The target is the Ner winged helix-turn-helix DNA-binding domain-containing protein from Methylobrevis pamukkalensis, and the binder is an antibody Fv made of a heavy and a light variable domain.

Target sequence: MVDMQTKTLTPQIPEKPAERRAWIKFQLELRGTTFTGLAAELGVTLQAVSNTAFGRPNNRVEARLAQEIGVPQAALFSEHFDSNGQRIRALSARRRHVTPSTPTHNVEFPEAC

Starting binder, heavy then light chain: VH: QVQLKQSDAELVKPGASVKISCKASGYTFTHFFMHWVKQKPEQGLDWIGYIGIDDGTTKYNEKFKDKVTLTADKSSSTASMHLNSLTSEDSAVYFCKRRYRGQDYWGQGTTLTVSS VL: DILMTQSHKFMSTSVGDRVSITCKASQDVYNFVAWYQQKPGRSPKVLIYSANQRQTGVPDRFTGSGSGTDFTLTISNVQSEDLTDYFCQQDLQLPLTFGVGTKLELK

Modelled complex:
């Protein structure tokens, strides 16, 4: 009954970017919200949400889309995560590192390997 | 706080038409879909359809598509449900519902009584 | 359409008990199930979404479980205010569909 993918916990999410964005948009409509509504709640542009749903990396927006639909973020945007479930490093993520003056607060950039 | 305020109960005769309204207020923005649900005590809950408040996009449960028309007025954040050719089968409580910041908010319900 | 079946229309319990309300979907709905509570004269209130995620503000005694086709809402340490109606709903696809409800009554 449960197969090796055991994926009764999440549906088959479309892999092609345009189909996945359409699927995400539809799932939001079923729940009563929109890309524009989520953009306003997150304080980002509509384009940021729509582009993220298409596959552009954006950890914060991805997490909200996944939460709203009720699926794991790594299932929704699997290309952004490795087999251990860790987010795949990008150049922008590596730039986290510290240039800023070290205010006592901000900046917890891990060292690049 | 988000609130959905529905219009008052209606008592109408068979064959008439009625409009039930639902106004969103509080921390509401116009970019959402308003869902509508019918409740008869012996039959439970039926999903009627939804409308996008800002662009008027609609989807209907096929069961209601000839009975119900959904409209929206973006400027007042008000969705309305129009029921035509009323019969006793339309007597029910009707709810509007929206989602905001990960939570569902329901209107208080509008009781429609169709009586000859 | 996806049929959501709650096999017990009524269940009797006592304050302090543990009760489980069941719901069966006519096809695989994964974890796309919500549970609602409705008190007389009031609108429904969501308790559980995504099968097992408790909505903010819902007491810990409410627990959702299941996936695929079989779902359960469990109420531990039943309180007198819990003696009311409970509905499951699938939100995988349109039309959205609800179970007919289970009324929890005092034994």
């Amino acid at each position: 009954m449960v197969d090796m993918q055991t994926k009764t916990l999440t549906p088959q999410i479309p892999e092609k970017p345009a189909e996945r964005r359409a699927w995400i948009k539809f799932q939001l409509e079923l729940r009563g919200t929109t890309f524009t509504g989520l953009a306003a709640e997150l304080g980002v542009t509509l384009q940021a949400v729509s582009n993220t749903a298409f596959g552009r990396p954006n950890n914060r927006v991805e997490a909200r889309l996944a939460q709203e639909i009720g699926v794991p973020q790594a299932a929704l945007f699997s290309e952004h995560f490795d087999s251990n479930g860790q987010r795949i490093r990008a150049l922008s993520a590596r730039r986290r590192h510290v240039t800023p003056s070290t205010p006592t607060h901000n900046v917890e950039f891990p060292e690049a390997c | 706080q988000v609130q959905l305020k529905q219009s008052d109960a209606e008592l109408v005769k068979p064959g008439a038409s009625v409009k039930i309204s639902c106004k969103a207020s509080g921390y509401t923005f116009t970019h959402f879909f308003m869902h509508w649900v019918k409740q008869k005590p012996e039959q439970g809950l039926d999903w009627i359809g939804y409308i996008g408040i800002d662009d008027g996009t609609t989807k209907y449960n096929e069961k209601f598509k000839d009975k119900v028309t959904l409209t929206a007025d973006k400027s007042s954040s008000t969705a309305s449900m129009h029921l035509n050719s009323l019969t006793s089968e339309d007597s029910a409580v009707y709810f509007c519902k929206r989602r905001y910041r990960g939570q569902d908010y329901w209107g208080q319900g509008t009781t429609l009584t169709v009586s000859s | 359409d996806i049929l959501m079946t709650q096999s017990h229309k009524f269940m009797s319990t006592s304050v302090g008990d543990r009760v489980s309300i069941t719901c069966k979907a006519s096809q695989d709905v994964y974890n796309f199930v919500a549970w609602y509570q409705q008190k007389p004269g009031r609108s429904p209130k969501v308790l559980i979404y995504s099968a097992n995620q408790r909505q903010t503000g819902v007491p810990d005694r409410f627990t959702g479980s299941g996936s695929g086709t079989d779902f359960t809402l469990t109420i531990s340490n039943v309180q007198s205010e819990d003696l009311t109606d409970y509905f499951c709903q699938q939100d995988l696809q349109l039309p959205l569909t609800f179970g007919v409800g289970t009324k929890l009554e005092l034994k």

Residues are counted sequentially along each chain as shown, so binder numbers may differ from the usual antibody schemes. No binding was measured: the structures and the outcomes below are all computed predictions.

The antibody sat on a patch of target helices and loops with a mixed character. Phe26 and Leu30 offered greasy surface, as did Pro11 and Val71 in the flanking loops. Glu29, Glu41 and Glu68 brought negative charge, Arg31 and Arg64 positive charge. The turn from Gly32 to Thr34 exposed backbone that a binder could hydrogen-bond.

In the starting model, the heavy chain covered Glu29, the turn and the three glutamates, while the light chain covered the greasy loops, Phe26 and Arg31. Each trial made one change to the best design so far, called the baseline here. A change was carried forward only if the prediction ranked it above that baseline.

Trial 1 took up light Ser50, in the second CDR loop of the light chain, where it rested against the target's Gly70. The change was S50G, which removed the small polar side chain. Carrying S50G, the complex with the target appeared in the prediction about as stable as the baseline, so the baseline kept Ser50. Gly50 made almost no contact with Gly70, but the neighbouring light Tyr49 now leaned on that residue. This may be why so little changed.

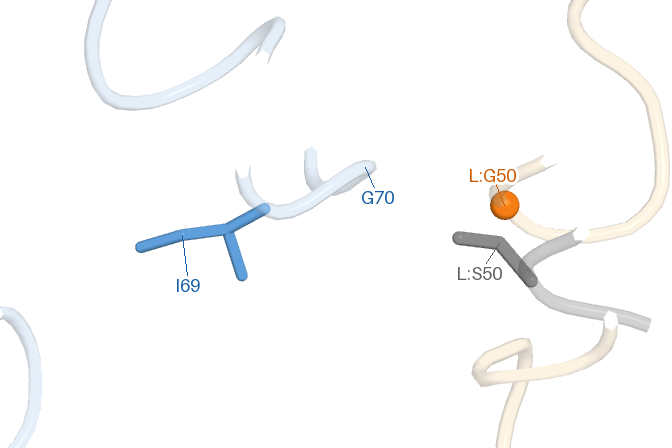
Light S50G, with the old side chain in gray, the new one in orange and the target's Ile69 and Gly70 in blue. Each close-up shows one of several predicted models, with close polar atoms joined by dashes; the description keeps to bonds found in a majority of the models.

Trial 2 moved to the third CDR loop of the light chain. There Leu94 nestled against the target's Phe26 and Leu30, a greasy side chain on a greasy surface. The change was L94Y. Relative to the baseline, L94Y seemed to disfavor complex formation strongly, by prediction, and Leu94 stayed. The model gave no reliable placement for Tyr94. A likely reason is that tyrosine is bulkier and carries a polar hydroxyl, which suits a nonpolar spot less well.

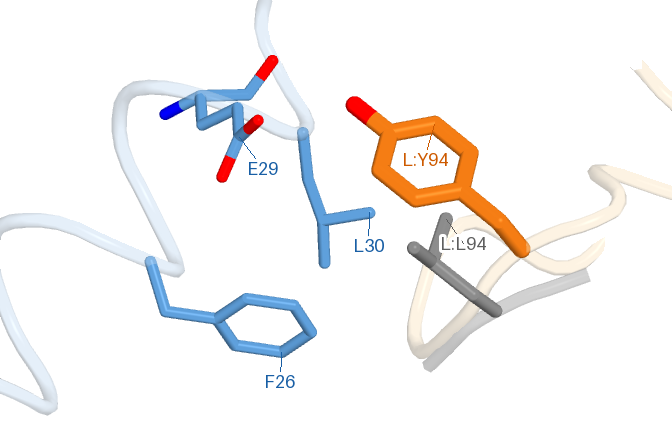
Light L94Y, with the target's Phe26, Glu29 and Leu30.

Trial 3 concerned light Phe32, in the first CDR loop, whose ring lay against the target's Pro11 and Val71. The change, F32I, kept the side chain nonpolar but replaced the ring with a smaller branched chain. For the F32I variant, predicted binding probably deteriorated by a large margin, and Phe32 was kept. Ile32 could not be positioned with confidence, so its contacts are unknown. The loss of the broad aromatic face is a plausible cause.

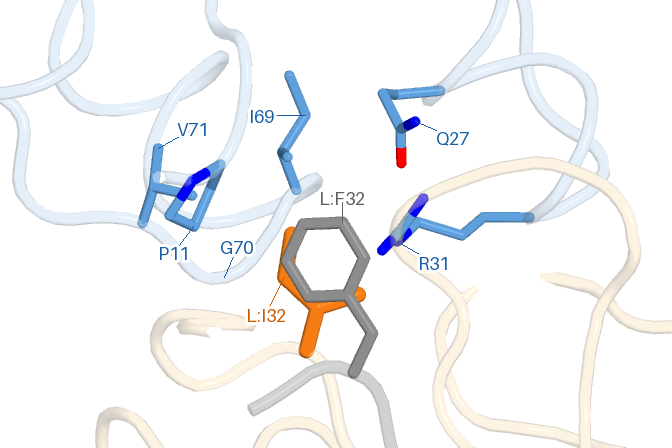
Light F32I, with the target's Pro11, Gln27, Arg31, Ile69, Gly70 and Val71.

Trial 4 turned to heavy Arg99, in the third CDR loop of the heavy chain. It lay along the target's Arg31 and Gly32 and formed a salt bridge with Glu68. The change was R99Q, which kept a long polar side chain but gave up its charge. The predicted outcome for binding was a decline, and the baseline retained Arg99. Gln99 still touched Arg31, but the salt bridge was gone. New contacts from heavy His31 to Gly37 and from heavy Phe32 to Thr33 apparently did not make up for it. The missing positive charge opposite Glu68 is the likely reason.

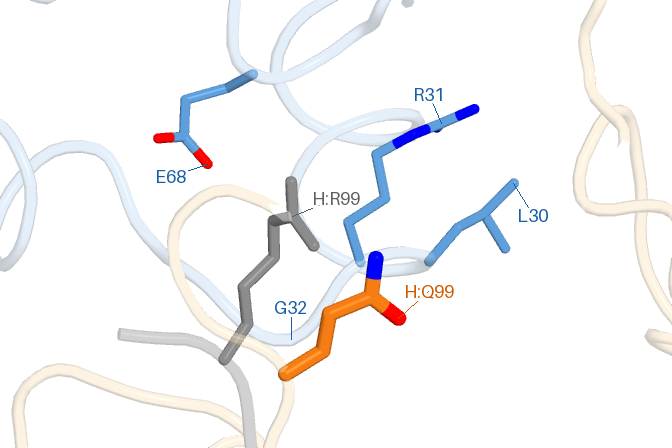
Heavy R99Q, with the target's Leu30, Arg31, Gly32 and Glu68.

Trial 5 went back to light Phe32, still set against the target's Pro11 and Val71. This time the change was F32L, another nonpolar side chain without a ring. Assuming the binder acquired F32L, the complex was predicted to be less stable, and Phe32 remained. The model was unsure where Leu32 would sit. As with isoleucine, losing the aromatic ring may have been the cost.

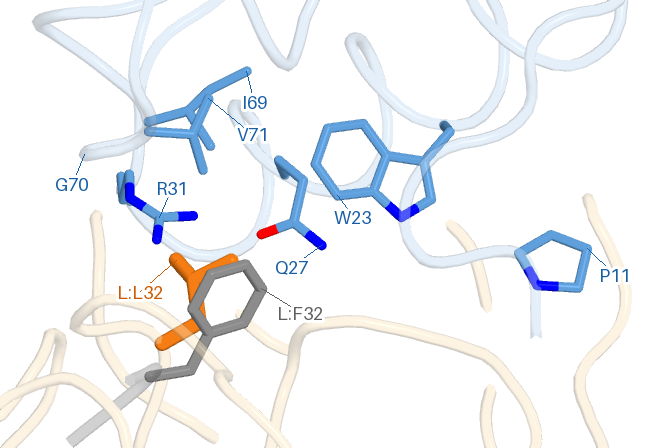
Light F32L, with the target's Pro11, Trp23, Gln27, Arg31, Ile69, Gly70 and Val71.

Trial 6 examined heavy Tyr100, also in the third CDR loop, which rested on the target's Glu41. The change was Y100W, exchanging one aromatic side chain for a larger one. Carrying Y100W, the complex appeared less stable than the baseline in the prediction, and Tyr100 stayed. No trustworthy position emerged for Trp100. Its greater bulk may have been hard to fit beside Glu41, though the model does not settle the point.

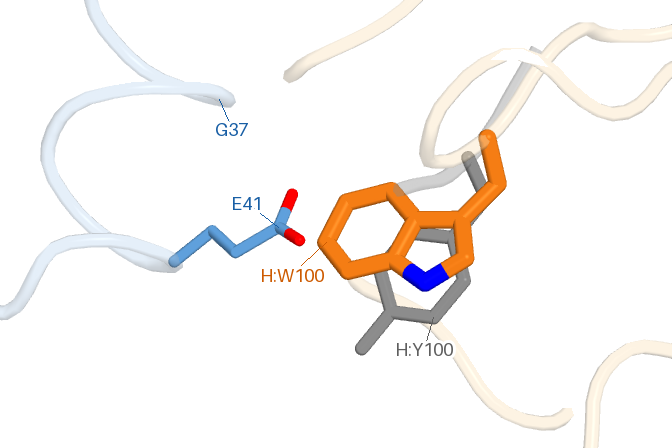
Heavy Y100W, with the target's Gly37 and Glu41.

Trial 7 addressed heavy His31, in the first CDR loop of the heavy chain. Its backbone hydrogen-bonded to the target's Thr34, and its side chain pressed on Thr36. The change was H31G, which removed the side chain altogether. Relative to the baseline, H31G seemed to favor complex formation, by prediction, so Gly31 was carried forward into a new baseline. The backbone hydrogen bond to Thr34 persisted, while the contact with Thr36 disappeared. The useful part of this residue may therefore have been its backbone, with the imidazole adding little or getting in the way.

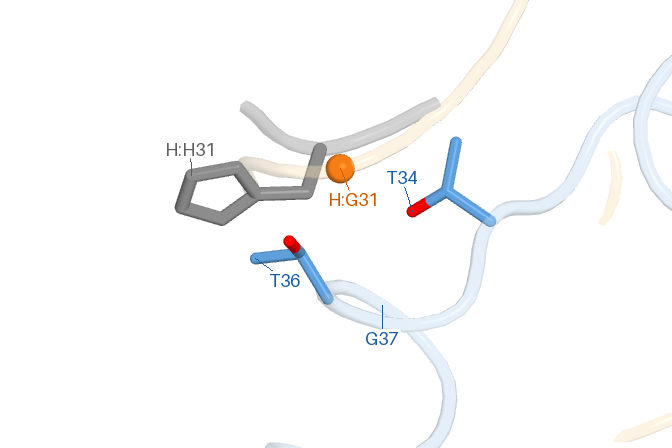
Heavy H31G, with the target's Thr34, Thr36 and Gly37.

Trial 8 considered light Asp91, in the third CDR loop of the light chain. It held the target's Arg31 in two ways, through a backbone hydrogen bond and a salt bridge. The change was D91Y, giving up the negative charge for an aromatic ring. For the D91Y variant, predicted binding probably persisted with little change, so the baseline kept Asp91. Tyr91 lay against Arg31 instead of pairing with its charge, and heavy Arg99 now also packed against Glu68. An aromatic face can sit favorably on an arginine, which may have offset the lost salt bridge.

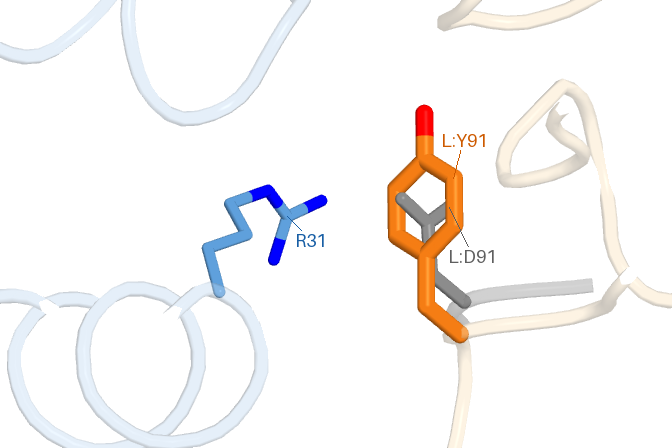
Light D91Y, with the target's Arg31.

Trial 9 repeated F32L in the light chain, now on the baseline carrying heavy Gly31. In this model Phe32 touched the target's Trp23 as well as Pro11 and Val71. The predicted outcome for binding was a decline, this time a large one, and Phe32 was kept. Leu32 again lacked a dependable placement. The result agrees with the earlier attempt in direction, and the absent ring remains the simplest explanation.

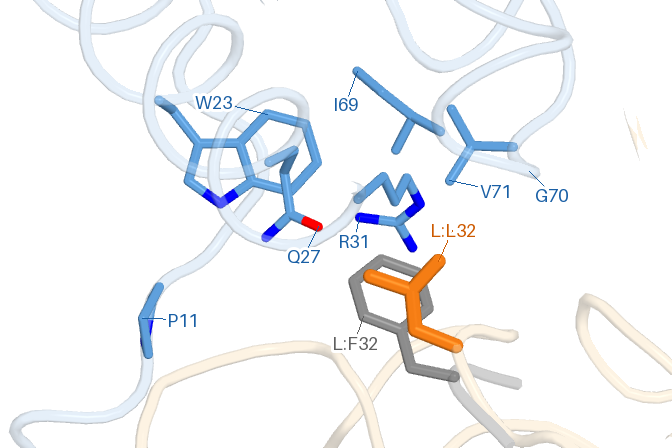
Light F32L on the baseline with heavy Gly31, with the target's Pro11, Trp23, Gln27, Arg31, Ile69, Gly70 and Val71.

Trial 10 returned to heavy position 31, where Gly31 offered only its backbone hydrogen bond to the target's Thr34. The change was G31V, adding a compact nonpolar side chain. Assuming the binder acquired G31V, the complex was predicted to be less stable, and Gly31 stayed. Val31 kept the hydrogen bond and gained contact with Thr36. Histidine had touched Thr36 too, and had also ranked below glycine. Contact there seems not to pay, perhaps because any side chain crowds the spot.

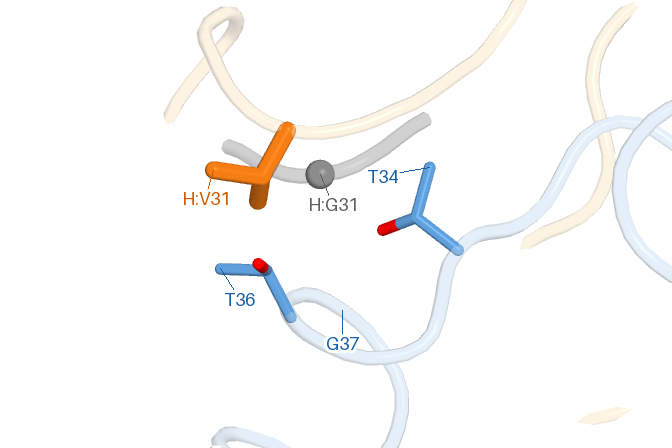
Heavy G31V, with the target's Thr34, Thr36 and Gly37.

Trial 11 looked at heavy Tyr50, in the second CDR loop, which both hydrogen-bonded to the target's Glu29 and packed against it. The change was Y50W. Carrying Y50W, the complex appeared less stable than the baseline, by prediction, and Tyr50 remained. Trp50 covered Glu29 and reached Leu30, but the hydrogen bond to Glu29 was missing. The backbone hydrogen bond from light Asp91 to Arg31 also vanished. The lost polar contact with an acidic residue probably outweighed the extra surface.

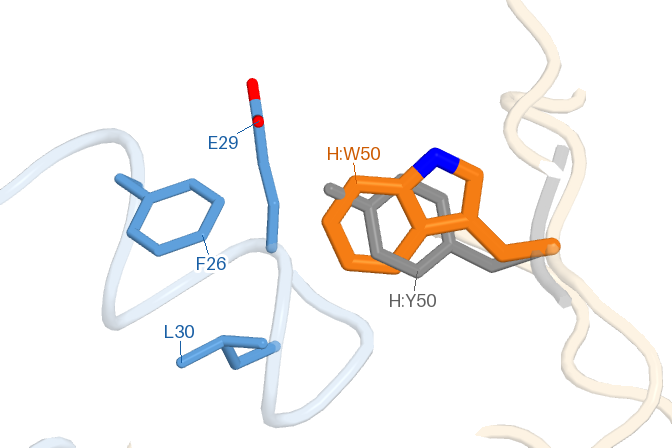
Heavy Y50W, with the target's Phe26, Glu29 and Leu30.

Trial 12 took light Leu96, in the third CDR loop, which came only just within reach of the target's Leu30. The change was L96Q, a polar side chain of similar length. Relative to the baseline, L96Q seemed to disfavor complex formation, by prediction, and Leu96 was kept. Yet Gln96 packed on Leu30 and its side chain hydrogen-bonded to that residue's backbone. The contacts alone do not explain the decline. One possibility is the cost of burying a polar group in nonpolar surroundings.

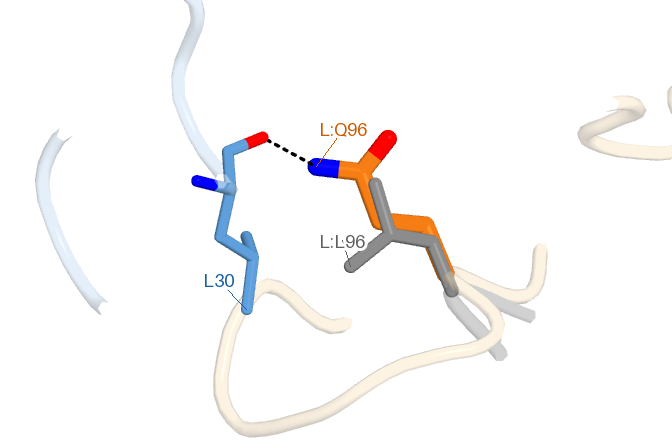
Light L96Q, with the target's Leu30.

Trial 13 came back to heavy Arg99, with its contacts to the target's Arg31 and Gly32 and its salt bridge to Glu68. The change was R99L, replacing the charged side chain with a greasy one. For the R99L variant, predicted binding probably deteriorated by a large margin, so Arg99 stayed. Leu99 had no well-defined position in the model. Like glutamine, leucine cannot supply the positive charge that Glu68 attracts.

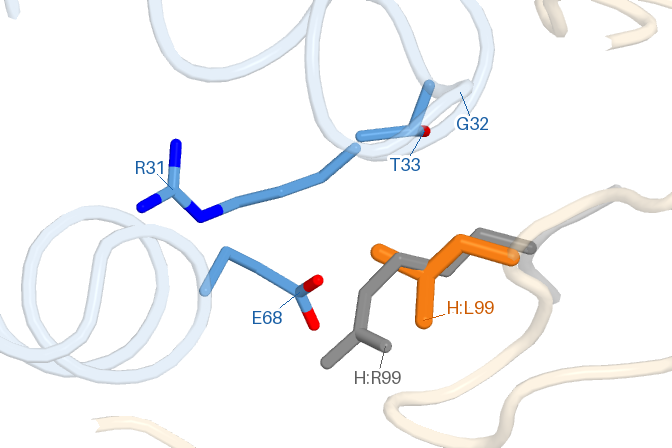
Heavy R99L, with the target's Arg31, Gly32, Thr33 and Glu68.

Trial 14 stayed at heavy Arg99, with the same starting contacts. The change was R99V, a shorter nonpolar side chain. The predicted outcome for binding was a large decline, and Arg99 was retained. Val99 still touched Arg31, but the salt bridge to Glu68 was lost and the surroundings shifted. Heavy Arg101 gained a backbone-to-backbone hydrogen bond with Arg31 and a salt bridge with Glu41, but came close to the like-charged Arg64. Meanwhile heavy Gly31 lost its bond to Thr34, and heavy Phe33 lost its contacts with Gly32. Here too, the missing charge at position 99 is the likeliest root of the trouble.

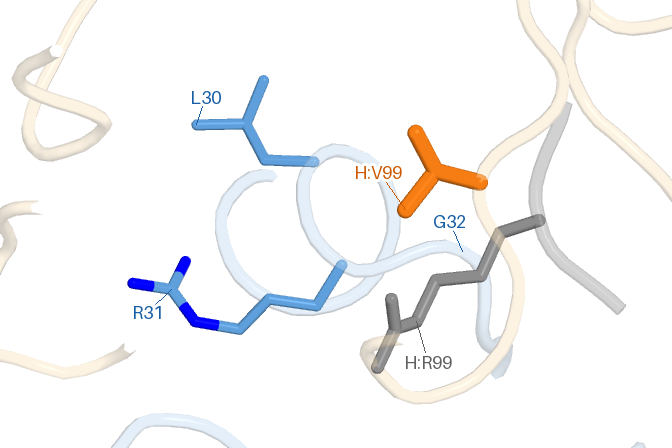
Heavy R99V, with the old binder laid onto the new pose and the target's Leu30, Arg31 and Gly32.

Trial 15 turned to heavy Phe33, in the first CDR loop. It packed against the target's Glu29, Gly32 and Thr34 and shared a backbone-to-backbone hydrogen bond with Gly32. The change was F33H, a smaller and more polar ring. Assuming the binder acquired F33H, the complex was predicted to be far less stable, and Phe33 stayed. His33 could not be placed reliably. Its smaller ring may have filled the site less well.

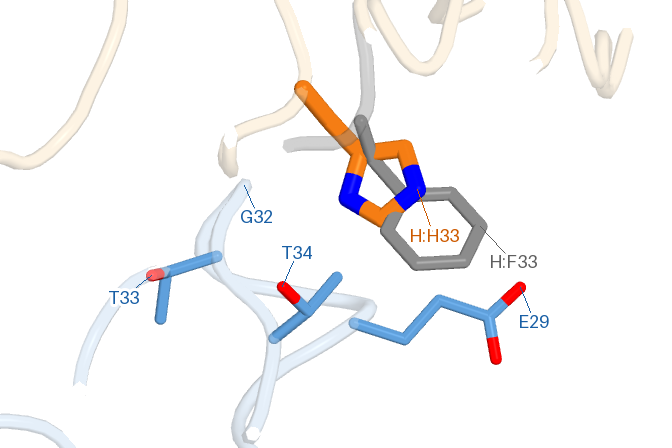
Heavy F33H, with the target's Glu29, Gly32, Thr33 and Thr34.

Trial 16 revisited light Phe32, in contact with the target's Pro11, Trp23 and Val71. The change was F32Y, which kept the aromatic ring and added a hydroxyl. Carrying F32Y, the complex appeared far less stable than the baseline in the prediction, and Phe32 was kept. Tyr32 touched only Pro11, although heavy Arg99 gained packing on Glu68. A polar hydroxyl is probably unwelcome among these nonpolar neighbors, so a ring alone seems not to be enough here.

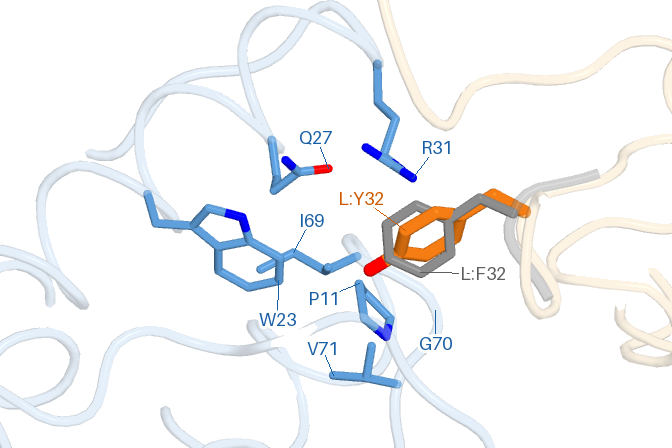
Light F32Y, with the target's Pro11, Trp23, Gln27, Arg31, Ile69, Gly70 and Val71.

Trial 17 returned to heavy Phe33 and its contacts with the target's Glu29, Gly32 and Thr34. The change was F33Y, which kept the full-sized ring and added a hydroxyl. Relative to the baseline, F33Y seemed to favor complex formation, by prediction, and Tyr33 joined Gly31 in the new baseline. Every earlier contact of this residue survived, and a hydrogen bond to Glu29 was added. That polar contact with an acidic neighbor is the probable source of the gain.

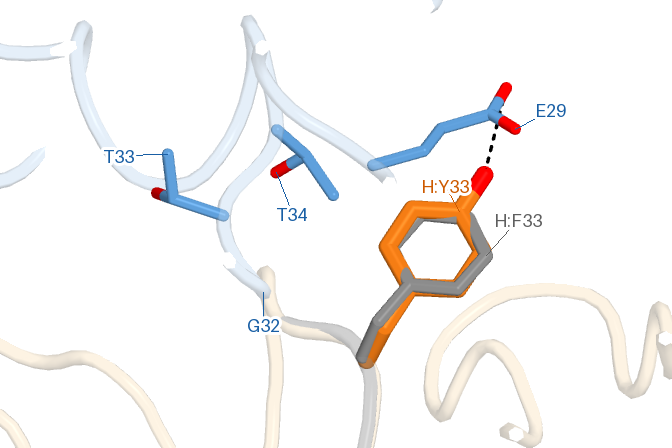
Heavy F33Y, with the target's Glu29, Gly32, Thr33 and Thr34.

Trial 18 concerned heavy Gly102, in the third CDR loop, which lay near the target's Glu41, Arg64 and Glu68 but made little real contact. The change was G102L. For the G102L variant, predicted binding probably improved, and Leu102 was carried forward with Gly31 and Tyr33. Leu102 packed on Arg64, Gln67 and Glu68. It likely helped by covering surface that glycine had left open, including the nonpolar stretches of those long side chains.

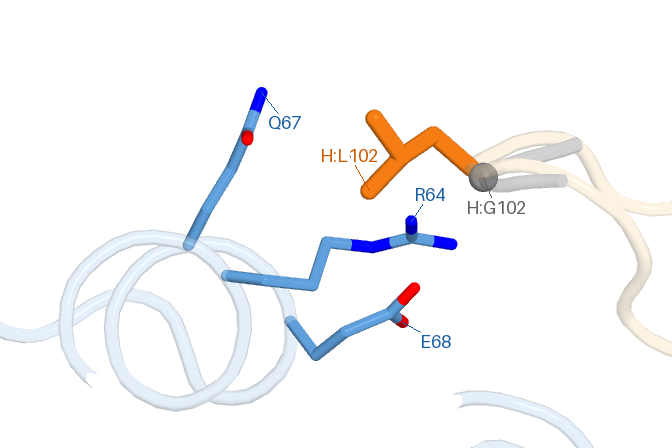
Heavy G102L, with the target's Arg64, Gln67 and Glu68.

The best design overall carried three changes, all in the heavy chain: H31G, F33Y and G102L. It was predicted to bind far better than the starting antibody, and its interface was modelled with confidence.

Final binder, heavy then light chain: VH: QVQLKQSDAELVKPGASVKISCKASGYTFTGFYMHWVKQKPEQGLDWIGYIGIDDGTTKYNEKFKDKVTLTADKSSSTASMHLNSLTSEDSAVYFCKRRYRLQDYWGQGTTLTVSS VL: DILMTQSHKFMSTSVGDRVSITCKASQDVYNFVAWYQQKPGRSPKVLIYSANQRQTGVPDRFTGSGSGTDFTLTISNVQSEDLTDYFCQQDLQLPLTFGVGTKLELK

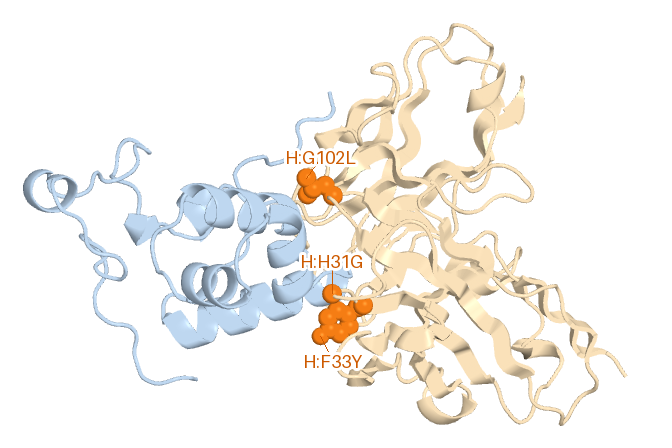
The whole final complex, with the target in pale blue, the binder in pale orange and the side chains that differ from the start as orange spheres.

For this target, the predictions favored a binder that matched each part of the patch with its own chemistry. Near Glu29, they favored large aromatic side chains that could also hydrogen-bond: tyrosine at heavy 33 ranked above phenylalanine and histidine, and tyrosine at heavy 50 above tryptophan. Opposite Glu68, they favored a positive charge at heavy 99, since glutamine, leucine and valine all fell short. At heavy 102, a nonpolar side chain that spread over Arg64, Gln67 and Glu68 was preferred to glycine.

Against the greasy surface formed by Pro11, Trp23 and Val71, light 32 was best left as phenylalanine. Isoleucine and leucine lacked the ring, and tyrosine brought a hydroxyl. Leucine at light 94 suited Phe26 and Leu30 better than tyrosine did, and the neighboring light 96 fared better as leucine than as glutamine.

At heavy 31, the backbone bond to Thr34 seemed to be enough, and both side chains tried there ranked below glycine. Heavy Tyr100, beside Glu41, did not benefit from a bulkier ring. Light 50 and light 91 looked more tolerant, each accepting its one tested change with little predicted effect. Heavy His35 and Arg101, and light Tyr30 and Asn31, also touched the target in the final model, but none of them was varied, so their importance remains open.

The predictions advise against removing the charge facing Glu68, putting polar groups into the greasy pockets, and filling the space beside Thr36. They also suggest that an added contact is not a gain in itself: valine at heavy 31, tryptophan at heavy 50 and glutamine at light 96 each gained contact with the target and still ranked lower.